# Mutating a nanobody against a bacterial L7/L12 domain protein

The starting design was a 116-residue nanobody modelled against a bacterial ribosomal protein L7/L12 C-terminal domain-containing protein. Its three binding loops (CDRs) lay across a site formed by the target's strands and an adjoining helical surface.

Target sequence: MMVQEEERYRVIFLGPAAKDFGLVDKLVRNLQIYFRLSAQNVTKMMRLAPITVKNGINLKEAQRYKTVLEEIGAKVKIEPIDGTGAQQEPSNMSEDFSGKGKVRG

Starting nanobody: EVQLVESGGGLVQAGGSLRLFCAASGFTFSSFAMAWLRQAPGKRREWVALIGIGGRTHYADSVKDRFTISRDNAKNTVSLQMNSLKPEDTAIYFCARLEFLTPSLWGQGTQVTVSS

Backbone model:
Amino acid sequence: MMVQEEERYRVIFLGPAAKDFGLVDKLVRNLQIYFRLSAQNVTKMMRLAPITVKNGINLKEAQRYKTVLEEIGAKVKIEPIDGTGAQQEPSNMSEDFSGKGKVRG
Amino acid sequence: EVQLVESGGGLVQAGGSLRLFCAASGFTFSSFAMAWLRQAPGKRREWVALIGIGGRTHYADSVKDRFTISRDNAKNTVSLQMNSLKPEDTAIYFCARLEFLTPSLWGQGTQVTVSS
């Protein structure tokens, strides 16, 4: 069965876009406000980034999430979900996560 | 099709060790944070351990330094090594896939029973 409308995407939160204390603090507050997240959940997001925040949505919606998240100070990536092969060879997507150089656990 | 299947549960004596496994299928495993949660009889389901896409981890205070969450993206598995087990660790353990660090997919659970 083919992908329904077109490609499906996921949105990945990579952490704060800037290291400035004030900007990070605003991001923490705005994540709670805009996405109705608890302070505990936002703290975990900041600690555990990168994390997927949305999965299985179309590109228009993924871009909408990316725009909102970037406006509040997040660094974000959109990646196509798997083996559709629709537009882009996904071989290069994983380097944006530095998945190959994974955070030392 | 899209599923998580836990295994490795069983009966173990206090002070013993056990390793749980969670096999993922039907989705791009390497793109999700994963977690173990547990539910003891009569209690709420509680977080045990989380692991992010990049391998960073977070543990509940009650299991910190005794449990280790890990992932193998090549095998699409997440594991929980449980050492120095206590009767209080008796529970059904669930593997979960996370979106916004909230469970979006659950396994059926595996029972861990720690006898004194």

Residues are numbered sequentially along each chain, and belong to the nanobody unless assigned to the target. In CDR1, T28 and S31 hydrogen-bonded to target R10, while CDR2 covered target L48, P50 and I51. From CDR3, F100 and L101 reached a largely hydrophobic patch between helix and strand. Nothing was measured in a laboratory: all structures were predicted, and each outcome was judged from the computed interface. Every mutant was made from the best design so far, called the template.

## 1. T28V and F32A

In CDR1, T28 had hydrogen-bonded to target R10, and F32 had rested on target T52 and N55. The mutant ranked far worse than the template and could not be placed reliably. Valine lacks threonine's hydroxyl and alanine leaves most of the ring's space empty, so either loss could have been responsible.

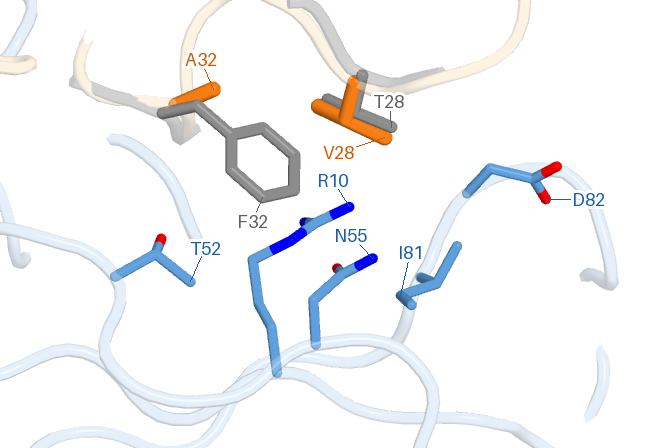
T28V and F32A, superimposed on the template's pose near target R10, T52 and N55, with old side chains in gray, new ones in orange and target residues in blue. Here and below, any dashes link polar atoms that lie close in one sampled model; the discussion ignores those that don't recur across predictions.

## 2. L50I, F100I and L101F

L50 had touched target L48, F100 had nestled among target F35, L37, M45 and V53, and L101 had met target K44, M45, L48 and I51. Predicted affinity decreased sharply, and no dependable pose emerged. All three replacements were hydrophobic, which suggested that side-chain shape mattered at one or more of these positions.

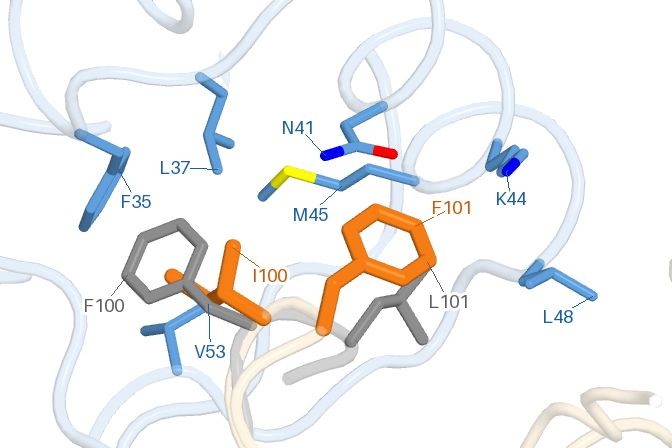
F100I and L101F beside target F35, L37, M45, L48 and V53.

## 3. G54W, G55A and E99H

G54 had grazed target P50, G55 had no regular partner, and E99 had hydrogen-bonded to the backbone of target N55. The mutant underperformed badly in silico, leaving its position uncertain. Histidine may have broken the backbone bond, or CDR2 may have needed the conformations that glycine allows.

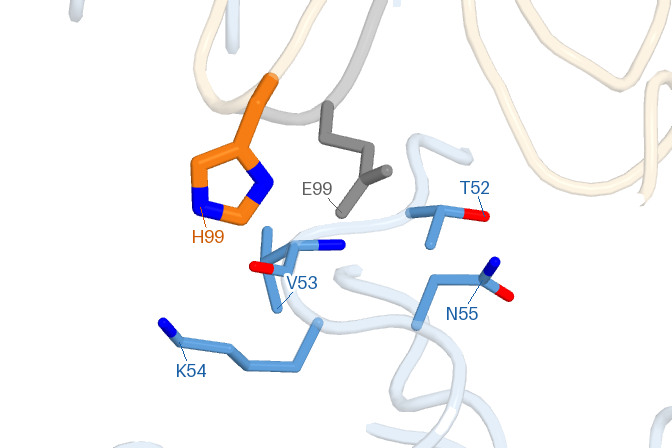
E99H alongside target T52, V53, K54 and N55.

## 4. S31N and G54R

S31 had bonded to target R10 and, through its backbone, to target T52, while G54 lay at the edge of target P50. This pair ranked worse. With no trustworthy pose the cause remained open, although both mutations put larger side chains where space may have been limited.

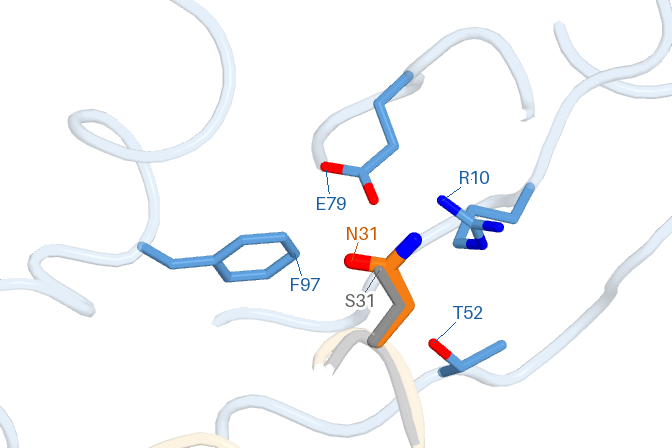
S31N, superimposed on the template's pose near target R10, T52 and E79.

## 5. F32L, I53Q and T102E

F32 had contacted target T52 and N55, and T102 had brushed target N41. I53 had lain against target P50 and I51, sharing a main-chain hydrogen bond with the proline. The modelled interface improved greatly, and this mutant became the template.

In a shifted pose, Q53 kept the packing and lost the main-chain bond, but formed hydrogen bonds to target T52, including its backbone. L32 retained the same partners, E102 remained peripheral, and E99 settled against target N55. Glutamine's amide suits the exposed polar groups of a strand, making it a plausible contributor, although no mutation was tested alone.

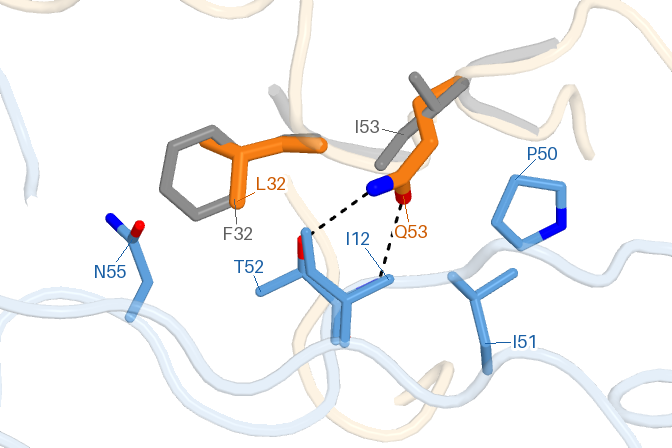
I53Q and F32L near target P50, I51, T52 and N55, with the earlier binder superimposed on the mutant's pose.

## 6. R56F and E99G

R56 had leaned on target L48 and bonded to the backbone of target R47, while E99 had both packed against and bonded to target N55. Predicted affinity decreased steeply, and the complex could not be modelled with confidence. Neither replacement can form side-chain hydrogen bonds, so the loss of polar anchors was a likely cause.

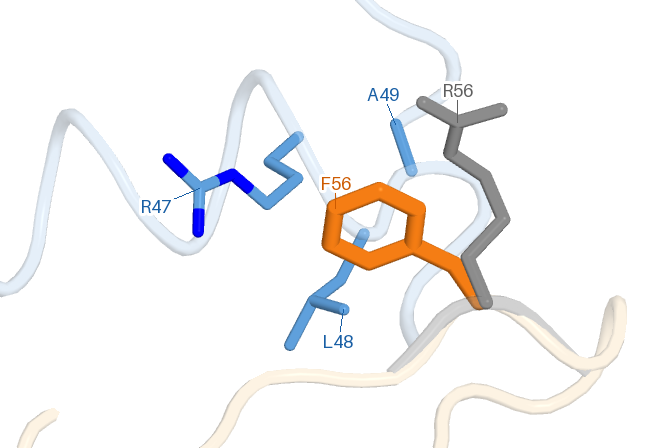
R56F, superimposed on the template's pose beside target R47, L48 and A49.

## 7. S31T, L32Y and S104D

S31 had engaged target R10 and T52, L32 had covered target T52 and N55, and S104 had made no lasting contact. The combination ranked far worse.

T31 preserved its contacts and D104 found none. Y32 gained a hydrogen bond to target N55 but left target T52 as the pose moved. Tyrosine may have fitted the strand surface poorly, although the other mutations could also have been costly.

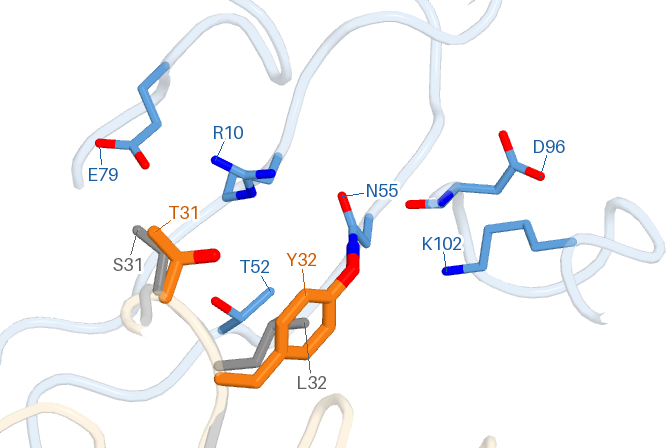
S31T and L32Y with target R10, T52 and N55.

## 8. P103G

P103, in CDR3, had no persistent contact with the target. Its replacement alone caused a large decrease in predicted affinity and left no reliable pose. Proline restricts the backbone whereas glycine frees it, so P103 probably helped hold the loop in a shape that presented F100 and L101.

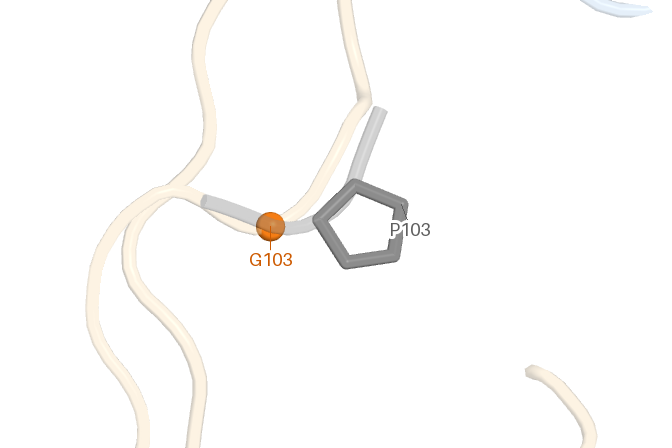
P103G, with no target residue near enough to be drawn.

## 9. E99Y and L101S

E99 had held target N55, and L101 had lain among target K44, M45, L48 and I51. The modelled interface deteriorated severely, with no convincing placement of the nanobody. Small, polar serine was probably a poor match for that hydrophobic patch, and tyrosine may not have reproduced glutamate's bond to the target backbone.

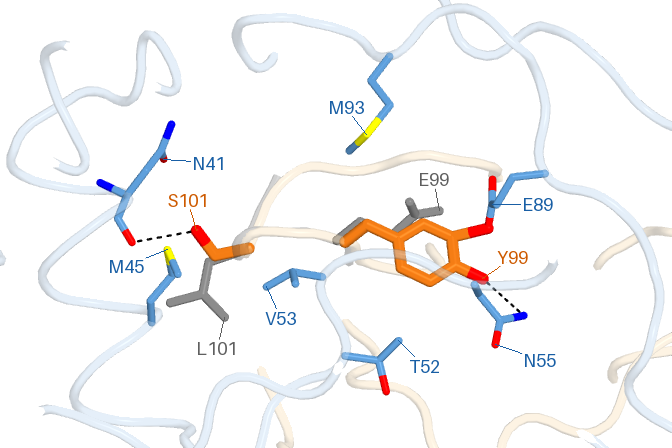
E99Y and L101S near target N41, M45, V53 and N55.

## 10. L105W

L105, near the end of CDR3, had lacked a stable partner on the target. The mutant outperformed the template in silico and replaced it.

W105 reached target P90 and M93 in the C-terminal tail, and T28 regained its hydrogen bond to target R10 as the pose adjusted. The broad indole ring probably supplied packing beyond leucine's reach, though some of the benefit may have come through the repositioning.

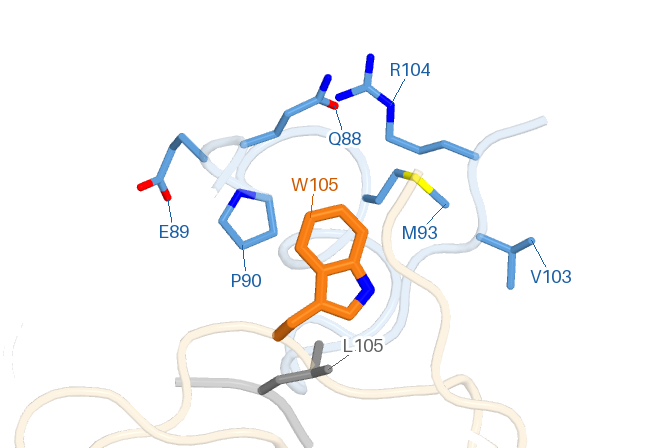
L105W beside target E89, P90 and M93.

## 11. T28S

T28 had been hydrogen-bonded to target R10. Predicted affinity was essentially unchanged, and the template was retained. S28 made the same bond, and S31 added one to that arginine. The hydroxyl therefore seemed more useful here than threonine's methyl group.

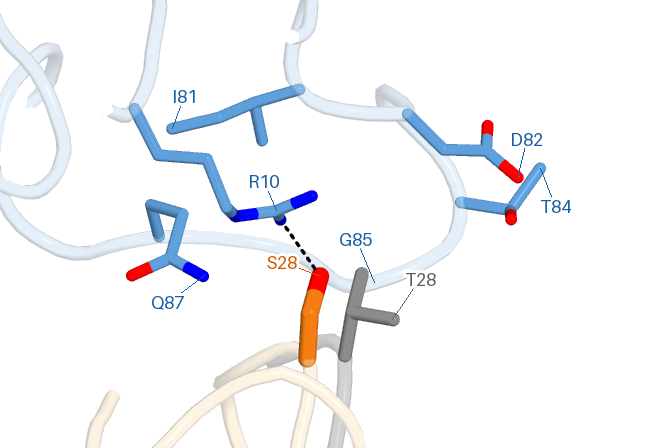
T28S near target R10, I81 and D82.

## 12. H58W

In the template, H58 of CDR2 had rested against target K44. The mutant ranked about the same and was not carried forward. W58 touched both K44 and R47 of the target and S31 bonded to target R10, but W105 lost target P90. These gains and losses may have cancelled.

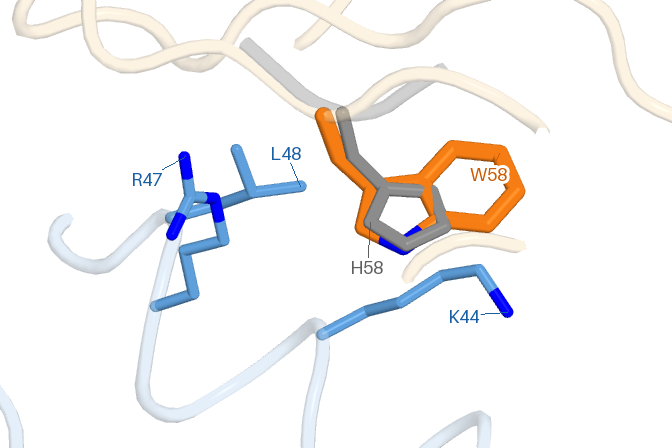
H58W with target K44, R47 and L48.

## 13. G26A and F27Y

Neither G26 nor F27, both in CDR1, had consistently touched the target. The modelled interface deteriorated.

A26 and Y27 only skimmed target Q87 and D82, respectively. The pose shifted, adding contacts from A33, Q53 and E99 but removing the bond between T28 and target R10. A reshaped CDR1 may have cost more than the new contacts returned.

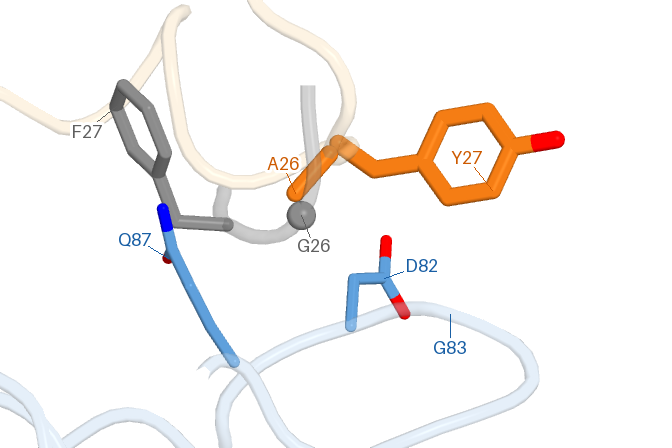
G26A and F27Y near target D82, G83 and Q87, with the earlier binder superimposed on the mutant's pose.

## 14. T28S, L50D and L101P

T28 had bonded to target R10, L50 had touched target L48, and L101 had spanned target K44, M45, L48 and I51. The mutant underperformed by a wide margin in silico.

In the altered pose, D50 formed a salt bridge with target K44, S28 scarcely reached target R10, and P101 moved to target L37 and N41. Neighbouring F100 lost target F35, L37 and V53. Since T28S alone had been neutral, the other mutations were the likelier causes, with proline perhaps distorting CDR3 and dislodging F100.

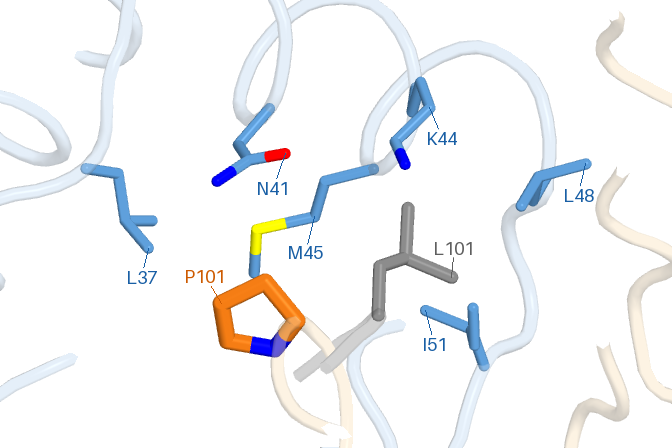
L101P among target L37, N41, K44, M45 and L48.

## 15. Q53I, H58N and L101I

Q53 had packed against target I51 and T52 and hydrogen-bonded to the latter. H58 had met target K44, as had L101, which also touched target M45, L48 and I51. The mutant ranked far worse and gave no credible pose. Restoring isoleucine at position 53 removed the amide that bonded to the strand, a plausible cost that could not be separated from the other changes.

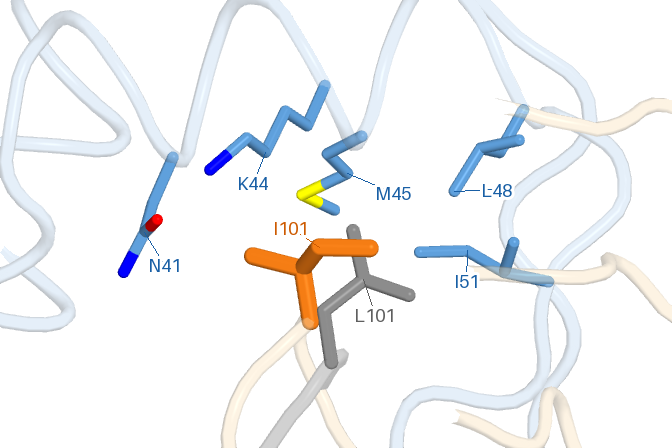
L101I with target N41, K44, M45, L48 and I51.

## 16. R56S, R97K and L101V

R56 had contacted target L48, R97 had lightly touched target N55, and L101 had occupied the patch around target M45. There was a large decrease in predicted affinity.

S56 still met target L48, and K97 formed a salt bridge with target E89. V101 touched target N41, K44 and M45 but no longer target L48 or I51, and E99 lost its packing against target N55. The smaller side chains may have buried less surface, although the contacts alone did not explain so large a loss.

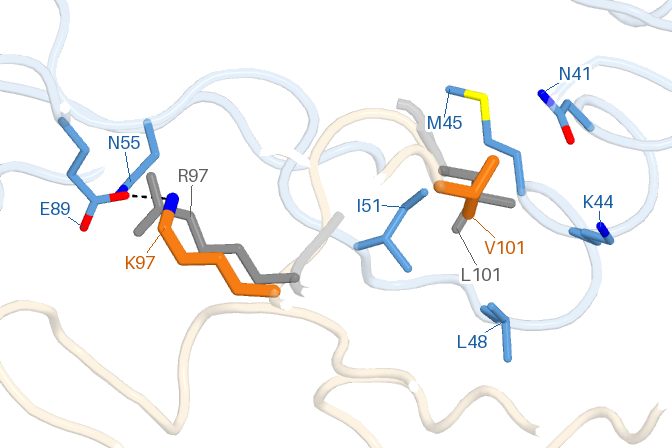
L101V and R97K near target N41, K44, M45, N55 and E89.

## 17. H58M and L101I

H58 had touched target K44, and L101 had covered target K44, M45, L48 and I51. Predicted affinity increased, and the mutant became the template.

With a shift in pose, M58 stretched across target K44, R47 and L48, while I101 sat against target N41, K44 and M45. W47 and L50 also gained contact with target K44, although W105 and W106 lost some contacts with the tail. Flexible methionine may have complemented isoleucine by covering target L48, which position 101 had released. L101I had also appeared in mutant 15, so it was evidently no guarantee of improvement.

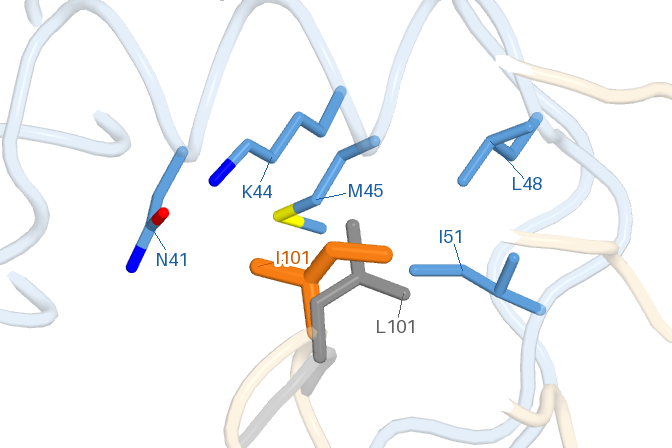
L101I beside target N41, K44, M45, L48 and I51.

## What the predictions favored

Mutant 17 was the best design overall. It carried F32L, I53Q, H58M, L101I, T102E and L105W, ranked far better than the start, and had a confidently predicted interface.

Final sequence: EVQLVESGGGLVQAGGSLRLFCAASGFTFSSLAMAWLRQAPGKRREWVALIGQGGRTMYADSVKDRFTISRDNAKNTVSLQMNSLKPEDTAIYFCARLEFIEPSWWGQGTQVTVSS

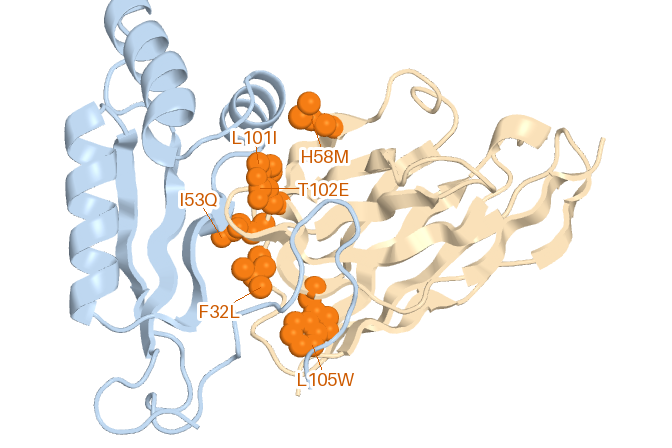
The whole final complex, with the target in pale blue, the nanobody in pale orange and side chains that differ from the start as orange spheres.

The predictions favored a hydrophobic centre, with aromatic F100 against target F35, L37, M45 and V53, and leucine or isoleucine at position 101 against target K44 and M45. L50, R56 and M58 extended this cover over the helix around target L48. At the periphery, tryptophan at position 105 helped, although its partners in the target's tail varied between models, ending with target K102.

Along the strands, the better-ranked designs offered hydrogen-bonding groups: small hydroxyl side chains at positions 28 and 31 for target R10, glutamine at 53 for target T52, and glutamate at 99 for the backbone of target N55. Leucine at 32 packed between these anchors.

The predictions argued most directly against loosening CDR3 with glycine at position 103. Mutants that replaced E99, F100 or G54, or put serine, proline, valine or phenylalanine at 101, also fared poorly, though always alongside other mutations. New salt bridges did not rescue designs in which the central packing had been disturbed.